A binder for this site on GatD, a subunit of the bacterial lipid II isoglutaminyl synthase, had to cover a chemically mixed surface. Aliphatic and aromatic side chains lay among charged groups and glycine-containing loops, so the problem was to bury nonpolar surface while leaving polar atoms with partners or with water. All structures and binding effects described here were inferred by computation, and none was observed in an experiment.

The target sequence was: MVGVRDSGAASSAEVLRIAHLFPGAMGLYGDQGNVLALRRRCEWRSIPVEVVEVQSGDDFAPADWDVVFLGGGADRDQEAVAAELAGMRAGALAEAVDDGLAMLAVCGGYQFLGQSYRTADGSLLDGLGVLPVRTENGPGRLVGPIEVEAASEYGGILVGFENHGGRTTILEGGEPLGVVLRGYGNNGEDRTEGCRLKNCFGTYLHGPVLPQNPGLADALIRAALERREGSATVELAPLDDRLELDARTVAANQDSRKKSLLGRLGLDF

The starting design, a helical minibinder of 75 residues, was: MKEKVEELIDLVKMLVIDPVYGSAGAALALLVKLPPEDYTKGDLKEIVDFLEKWSKKYKSEDIKIALKKFKELVK

Predicted complex (target, then binder):
Amino acid sequence: MVGVRDSGAASSAEVLRIAHLFPGAMGLYGDQGNVLALRRRCEWRSIPVEVVEVQSGDDFAPADWDVVFLGGGADRDQEAVAAELAGMRAGALAEAVDDGLAMLAVCGGYQFLGQSYRTADGSLLDGLGVLPVRTENGPGRLVGPIEVEAASEYGGILVGFENHGGRTTILEGGEPLGVVLRGYGNNGEDRTEGCRLKNCFGTYLHGPVLPQNPGLADALIRAALERREGSATVELAPLDDRLELDARTVAANQDSRKKSLLGRLGLDF
Amino acid sequence: MKEKVEELIDLVKMLVIDPVYGSAGAALALLVKLPPEDYTKGDLKEIVDFLEKWSKKYKSEDIKIALKKFKELVK
């Protein structure tokens, strides 16, 4: 049996299982890049991994997964997903998160994990009760590049793009994912972005978030391996992230008034 | 660097999925800047196939520009 202390590989006996929830309905903003990033970062370390799409009507037992991902969708699709998740053992998801399940939820998915959220037509709906947040409507949309100072164990400075009408407030017991350096974050007022509870992360960062923020991707993988092994510490083999950092640097110079970065940089033949 | 081409293609695939927010453009800029001799014919085909697929799903000038370049390299 290969031990968890191998810096170059995890145990070859067990496959790390990633659930991608409702990729059709909750995939509006390219969320498949997040699960691909998780998969590749495992594969580059020789960590056996699989991504399984969980669709409407599939059984979902949260405790059976190592990482769970939930993206955002259009408002109407989000309502259908919310009804199905309420029927799919929302309590079991909260219990798994309390037990250390690694999870990432983006935008509409983040709102669903909260205690309550307001729909576009003004109705207030119960969330899944997983994260200590609530979401209200605000005037207009918060749109643009965003930079967030997060803890070093999550990669430090996180980057992305936000586009949301909801304004999220962190409730008692919750911690922000980080502090907004540029952009709006949860509500544009208190300079918080996202929410973390144990190994569950909610965020408004798109782009998609994980390919641009490899430290956060690795935090999720590390959490999953630590939970599976019952170990206090798992060391991941270091990866060369120069390409990811170079891409972030190019993206940070984006002029939102232009539709083409390649054209702006003179790469439009 | 030739050994980096496959990792860069992977990064493009991760980021091109969201072309509206500019992250795809950044990865495509890195890819477009590599000299043509760094690509195998297999790399070029993989890039063109991927960009054609996503150009049908998203309206993006960066995808259009990159696709034009790589189609010319394939001939």
């Amino acid at each position: 049996m290969v031990g968890v202390r191998d810096s170059g590989a995890a145990s070859s006996a067990e496959v790390l299982r990633i659930a991608h929830l409702f990729p059709g309905a909750m995939g509006l903003y390219g969320d498949q890049g997040n699960v691909l990033a998780l998969r590749r970062r495992c594969e580059w370390r020789s960590i056996p991994v699989e991504v399984v799409e969980v669709q409407s009507g599939d059984d979902f037992a949260p405790a059976d997964w190592d990482v769970v991902f939930l993206g955002g969708g259009a408002d109407r699709d989000q309502e259908a997903v919310a009804a199905e998740l309420a029927g799919m053992r929302a309590g079991a998801l909260a219990e798994a998160v309390d037990d250390g399940l690694a999870m990432l939820a983006v935008c509409g998915g983040y709102q669903f994990l909260g205690q309550s959220y307001r729909t576009a037509d003004g109705s207030l709906l119960d969330g899944l009760g997983v994260l200590p947040v609530r979401t209200e409507n605000g005037p207009g949309r918060l749109v643009g590049p965003i930079e967030v100072e997060a803890a070093s164990e999550y990669g430090g400075i996180l980057v992305g793009f936000e586009n949301h009408g909801g304004r999220t407030t962190i409730l008692e017991g919750g911690e922000p994912l980080g502090v907004v350096l540029r952009g709006y974050g949860n509500n544009g007022e208190d300079r918080t972005e996202g929410c973390r509870l144990k190994n569950c992360f909610g965020t408004y960062l798109h782009g998609p978030v994980l390919p641009q923020n490899p430290g956060l991707a690795d935090a999720l993988i590390r959490a999953a391996l630590e939970r599976r092994e019952g170990s206090a510490t798992v060391e991941l083999a270091p990866l060369d992230d120069r390409l990811e950092l170079d891409a972030r640097t190019v993206a940070a110079n984006q002029d939102s008034r232009k539709k083409s970065l390649l054209g702006r940089l003179g790469l439009d033949f | 660097m030739k050994e980096k081409v496959e990792e860069l293609i992977d990064l493009v695939k991760m980021l091109v999925i969201d072309p509206v927010y500019g992250s795809a453009g950044a990865a495509l800029a890195l890819l477009v800047k590599l000299p043509p001799e760094d690509y195998t014919k297999g790399d070029l085909k993989e890039i063109v196939d991927f960009l054609e697929k996503w150009s049908k799903k998203y309206k993006s000038e960066d995808i259009k520009i990159a696709l034009k370049k790589f189609k010319e390299l394939v001939k």

Each candidate was made from the incumbent, the best design up to that point, and compared with it. Swaps always refer to the binder.

The first candidate carried A26I+D62I. Ala26, in the binder's second helix, lay against target Ala247, Val250 and Ala251. Asp62, in its fourth helix, hydrogen-bonded to target Ser260 and the backbone of Leu261 and Leu262. Predicted binding was greatly reduced, and the model could not place the binder reliably. Isoleucine may have crowded the first site, and it could not make aspartate's hydrogen bonds at the second, but the two effects were not separated.

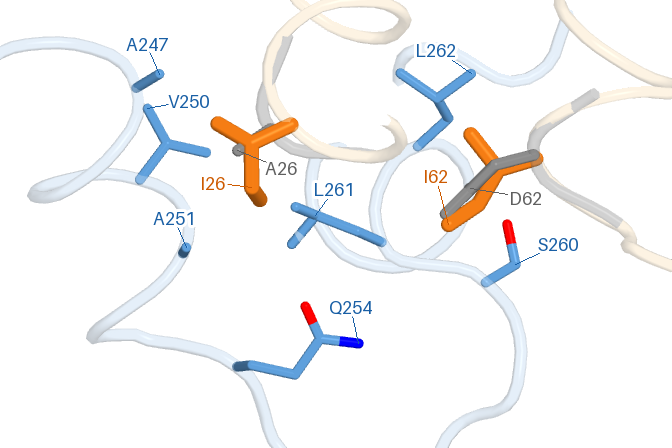
A26I+D62I, superposed on the earlier pose near target Val250, Ala251 and Ser260 to Leu262, with old side chains gray, new ones orange and target residues blue. These views use one predicted model apiece and draw its polar contacts as dashes; the discussion ignores those that don't recur across predictions.

Next came E7K+E61P. Glu7, in the binder's first helix, only grazed target Leu243, and Glu61, in the fourth, rested on target Ser260. Predicted binding improved, and this candidate became the incumbent. Lys7 lay against target Trp44, while Pro61 kept the Ser260 contact. Elsewhere, binder Lys4 reached target Leu243 and binder Val20 reached target Phe161. Lysine plausibly suited both the tryptophan ring and the nearby target acids Asp240 and Glu244, although this pair alone could not assign the credit.

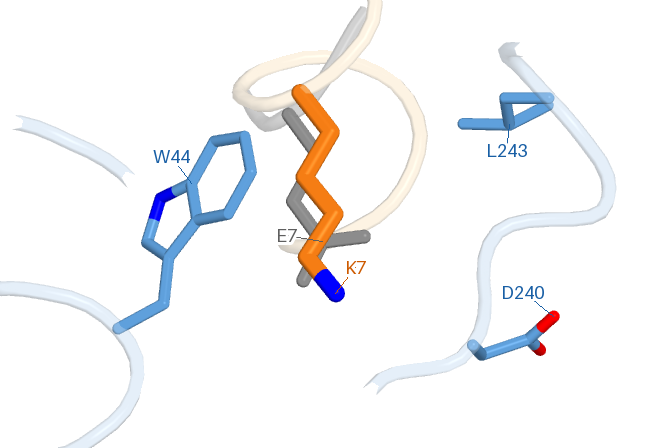
E7K beside target Trp44, Asp240 and Leu243.

L11A shortened a leucine of the first helix that sat against target Leu243 and Glu244. This single swap greatly reduced predicted binding and left no dependable model of the complex. The leucine probably filled a space between the helix and the target that a methyl group could not span.

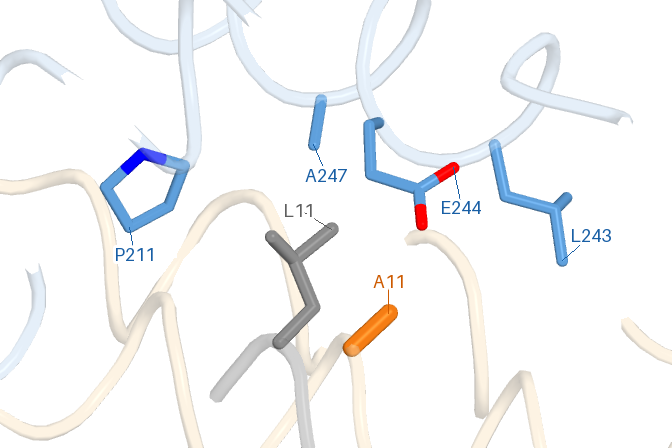
L11A with target Pro211, Leu243, Glu244 and Ala247.

P19Q altered the loop after the binder's first helix, where Pro19 had no persistent contact with the target. Predicted binding was sharply reduced, and the binder's placement became uncertain. Direct contacts did not explain this. Proline restricts the backbone, so it may have held the neighbouring loop residues in a shape that fitted the target.

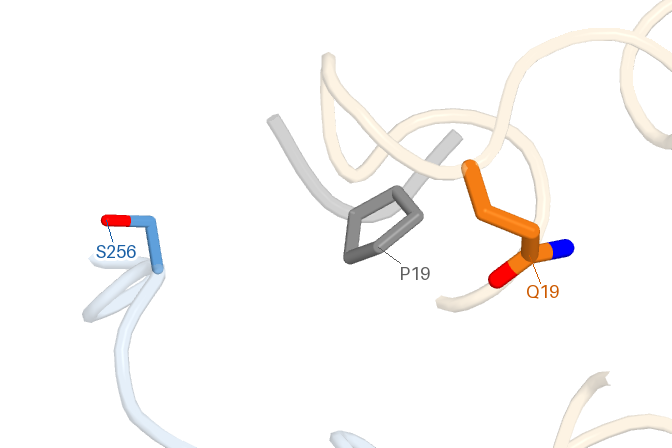
P19Q near target Ser256.

In K7L+S23Y, one swap replaced the lysine lying on target Trp44. The other replaced Ser23 of the second helix, which lightly touched target Gly207, Gln212 and Ala251. Predicted binding was reduced, and the incumbent stayed. Leu7 met Trp44 and Glu244, and Tyr23 met Gln212, but binder Tyr21 lost its contact with target Phe161. Removing a positive charge near an acidic patch could have been costly, as could inserting a large ring beside the target's backbone.

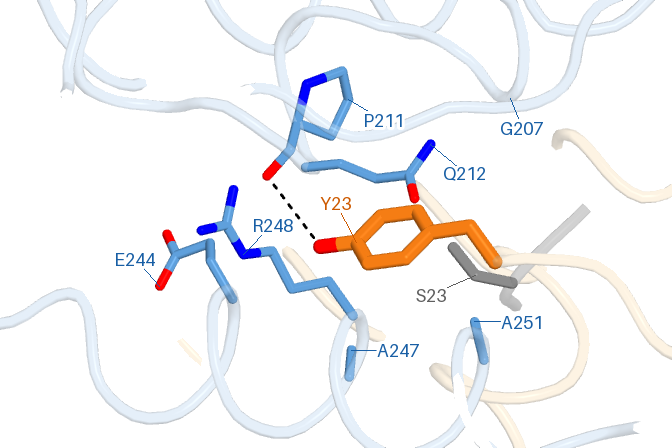
S23Y among target Gly207, Gln212, Arg248 and Ala251.

M14K+L30A changed two nonpolar residues. Met14, in the first helix, nestled among target Leu36, Ala37, Arg40, Trp44 and Pro211, while Leu30, in the second, covered target Asp246 and Ala247. The result was a large reduction in predicted binding, with no trustworthy arrangement of the two chains. Lysine would have brought a charge into a largely nonpolar pocket beside an arginine, and alanine would have covered less surface. Either might have been enough.

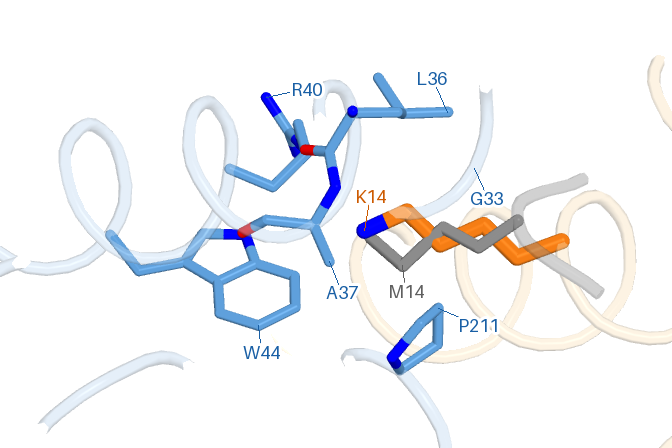
M14K, superposed on the earlier pose among target Leu36, Ala37, Arg40, Trp44 and Pro211.

V16I slightly enlarged a first-helix valine that touched target Gly207 and shared a backbone-to-backbone hydrogen bond with it. Predicted binding was essentially unchanged, and the swap was not kept. Ile16 made no lasting target contact. Binder Ile17 gained one with target Gln32, while binder Val20 lost Phe161. These small rearrangements may have offset each other.

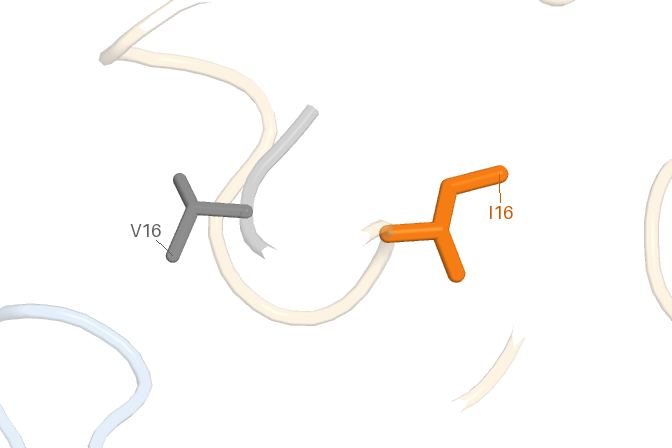
V16I, with the old binder superposed on the new pose and no target residue near enough to draw.

The candidate K4M+L15A replaced two residues of the first helix: Lys4, which touched target Leu243, and Leu15, which lay over target Pro211 and Gln212. Predicted binding was much reduced, and no reliable complex emerged. Loss of the leucine's cover over the proline was a plausible cause, though the simultaneous removal of a lysine prevented a firm attribution.

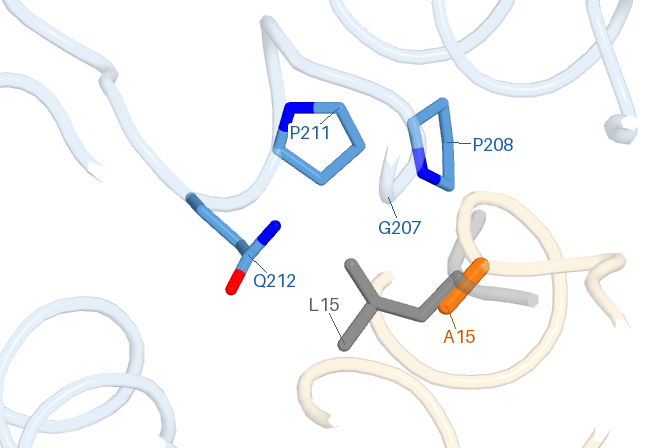
L15A near target Gly207, Pro208, Pro211 and Gln212.

L15Y put an aromatic ring in place of the same leucine over target Pro211 and Gln212. Predicted binding was greatly improved, and the new incumbent carried E7K+L15Y+E61P. Tyr15 kept both contacts and extended to target Pro208 and Ala247. Binder Ile17 also gained target Gln32 and binder Asp18 gained target Gly30, while binder Ala26 lost Ala247. Aromatic faces associate well with proline rings, and the larger side chain probably filled a hollow that leucine had only partly occupied.

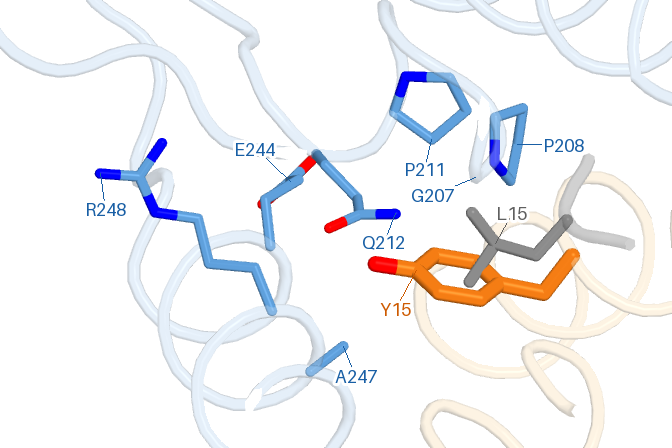
L15Y with target Pro208, Pro211, Gln212 and Ala247.

I17L+K45E paired a change of branching with a charge reversal. Ile17, near the end of the first helix, touched target Gln32 and Gly33, whereas Lys45, in the third helix, had no regular partner on the target. Predicted binding remained about the same, so the incumbent stood. Leu17 made the same contacts, and Glu45 stayed clear of the target. The patch beside position 17 apparently accepted either isomer.

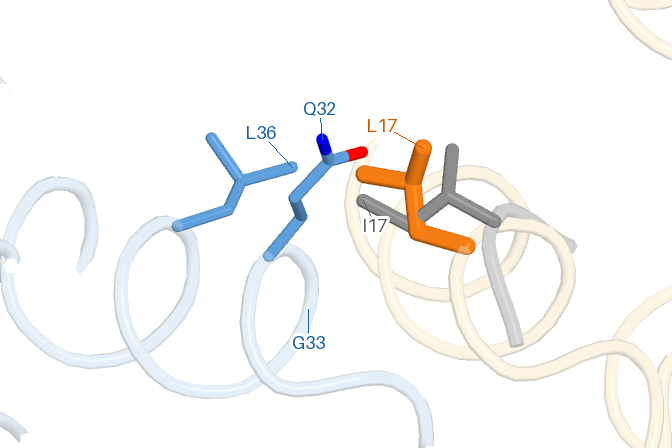
I17L beside target Gln32, Gly33 and Leu36.

K45E was then tried alone, again replacing the lysine that lay away from the interface. It left predicted binding practically unchanged and was not adopted. Glu45 found no target partner, although binder Tyr21 picked up a contact with target His206. The charge at position 45 seemed to matter little, which implied that I17L had also been close to neutral.

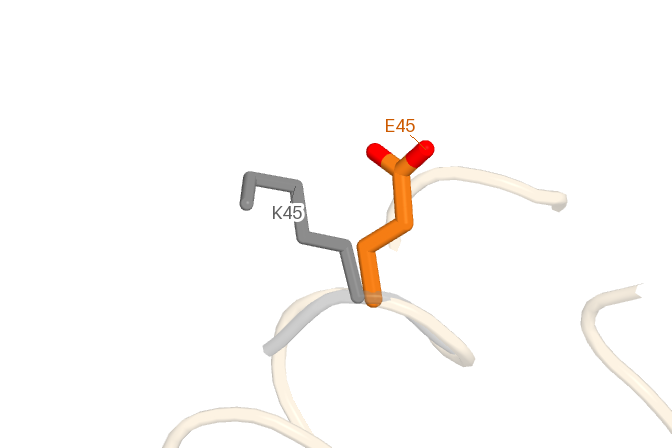
K45E, with no target residue within drawing range.

I17L+P61E again replaced the isoleucine at target Gln32 and Gly33, and restored glutamate where Pro61 touched target Lys259 and Ser260. No appreciable change in predicted binding followed, and the incumbent was retained. Leu17 kept only Gln32, Glu61 kept both of the proline's partners, and binder Leu8 gained target Leu243. Since the proline appeared dispensable here, the earlier gain from E7K+E61P more likely came from Lys7.

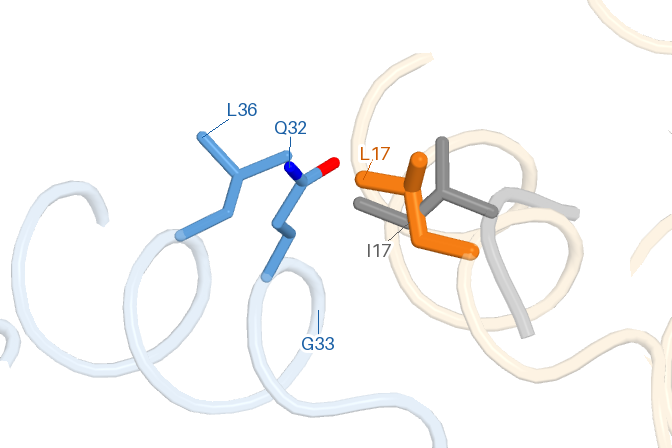
I17L with target Gln32, Gly33 and Leu36.

Y58W+D62R changed a binder loop tyrosine with no sustained target contact, together with the aspartate that lay along target Ser260 to Leu262 and hydrogen-bonded to the backbone there. Predicted binding was greatly reduced. Trp58 still did not engage the target. Arg62 lost those hydrogen bonds, touched target Phe269 and came near the like charge of target Lys258. The binder shifted, and its Val32 and Lys33 left target Leu267, a move that new polar contacts elsewhere did not redeem. A short carboxylate probably suited this backbone better than arginine or isoleucine, though position 62 was never changed alone.

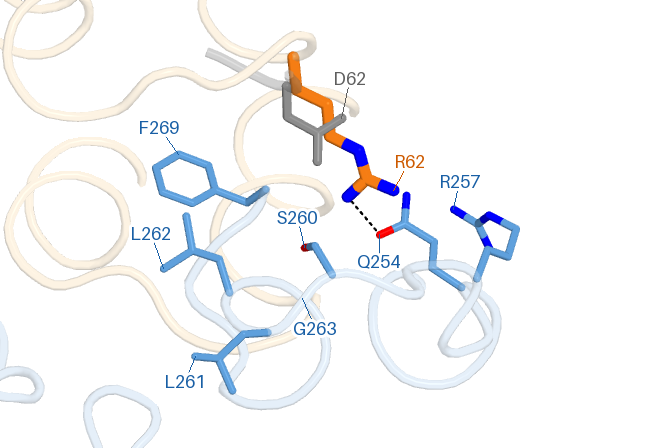
D62R near target Ser260, Leu261, Leu262 and Phe269.

Y15N+Y21F replaced two tyrosines. Tyr15 covered target Pro208, Pro211, Gln212 and Ala247, and Tyr21, in the following loop, lay on target Phe161 and hydrogen-bonded to target Asn163. A large reduction in predicted binding resulted. Asn15 only skimmed the proline patch, and binder Ile17 and Asp18 lost the contacts gained with L15Y. Phe21 kept Phe161 and reached target His206 and Gly207, but lacked the hydroxyl for Asn163. The loss of bulk at position 15 fitted the earlier results there, although the missing hydrogen bond could also have contributed.

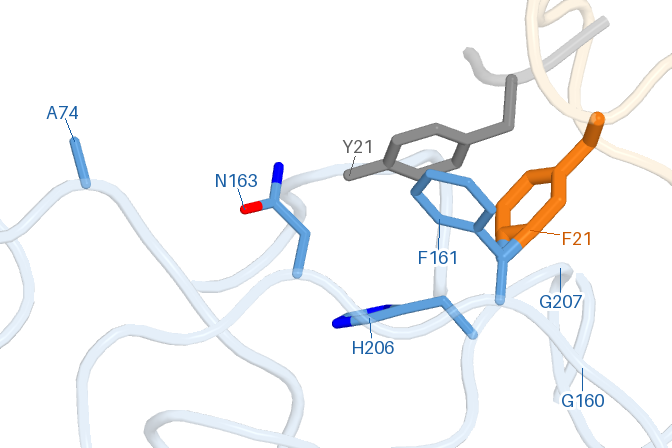
Y21F among target Phe161, Asn163, His206 and Gly207.

K13M+K68E removed two peripheral lysines: Lys13, in the first helix, brushed target Leu36, and Lys68, in the fourth, brushed target Phe269. Predicted binding was reduced. Met13 remained marginal, while Glu68 settled against Phe269, and binder Asp18 came close to target Asp31. The contacts gave no clear explanation. That meeting of like charges may have counted, as may a more negative binder facing the target's acidic groups.

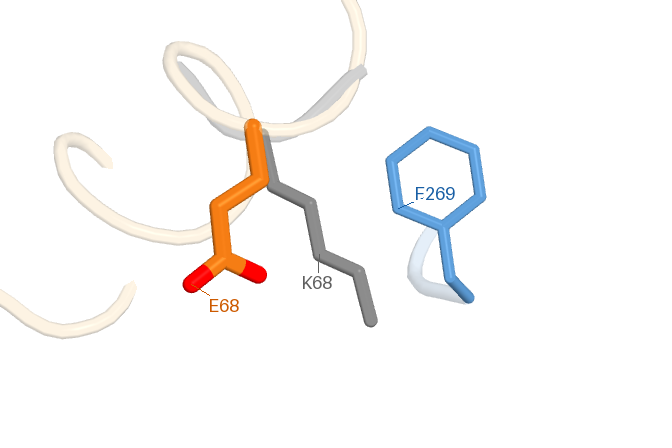
K68E beside target Phe269.

A26E placed a carboxylate in the second helix, where alanine rested on target Val250 and Ala251. Predicted binding was reduced by a wide margin. Glu26 kept those contacts and added target Ala247 and Leu261, all of them nonpolar. The likely penalty was crowding, together with partial burial of an unpaired charge. Crowding would also fit the earlier result with isoleucine at this position.

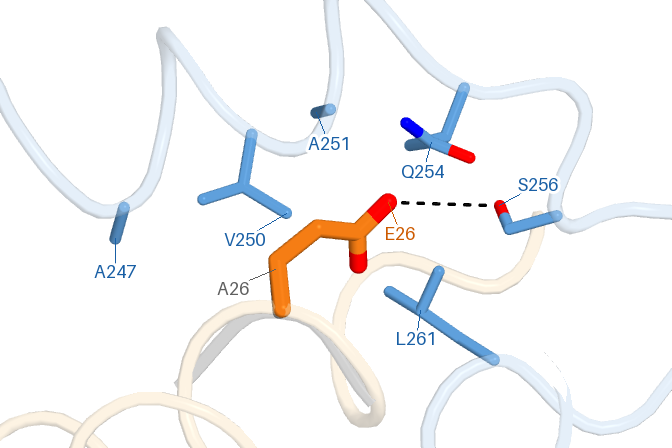
A26E among target Ala247, Val250, Ala251 and Leu261.

The best design overall carried E7K+L15Y+E61P. Its predicted binding was greatly improved over the start, and its interface was modelled with confidence. In that model, Lys7 lay against target Trp44 and Leu243, formed a salt bridge with Glu244 and hydrogen-bonded to the backbone of Asp240.

Its sequence was: MKEKVEKLIDLVKMYVIDPVYGSAGAALALLVKLPPEDYTKGDLKEIVDFLEKWSKKYKSPDIKIALKKFKELVK

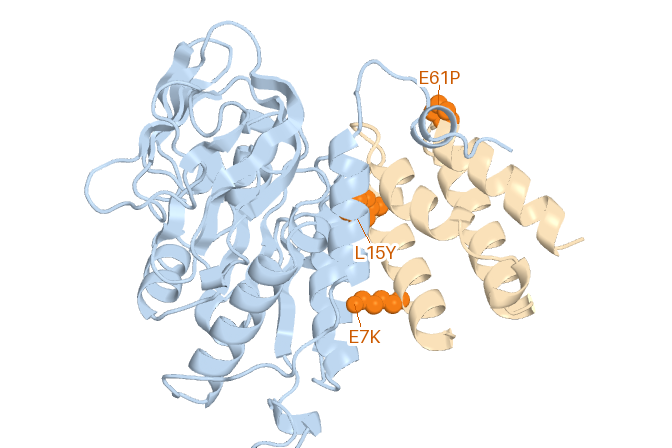
The whole final complex, with the target pale blue, the binder pale orange and side chains that differ from the start as orange spheres.

The predictions favored a binder anchored by substantial side chains along its first helix. The clearest evidence was for Leu11 against target Leu243 and Glu244, and for tyrosine at position 15 over target Pro208 and Pro211. They also favored proline at position 19, probably for loop shape, and a small nonpolar residue at position 26, facing target Val250 and Ala251.

Paired swaps gave more tentative support to Lys7 between the target's Trp44 and its acidic patch, Met14 in the pocket lined by target Leu36 and Trp44, and Asp62 against the target backbone at Leu261 and Leu262. The same caution applied to keeping binder Tyr21, Ser23 and Leu30. Positions 16, 17, 45 and 61 tolerated the alternatives tried. The changes to avoid, by these predictions, were shrinking the nonpolar anchors, loosening the loop, forcing bulk or charge against close nonpolar surfaces, and giving up the carboxylate that paired with the target's backbone.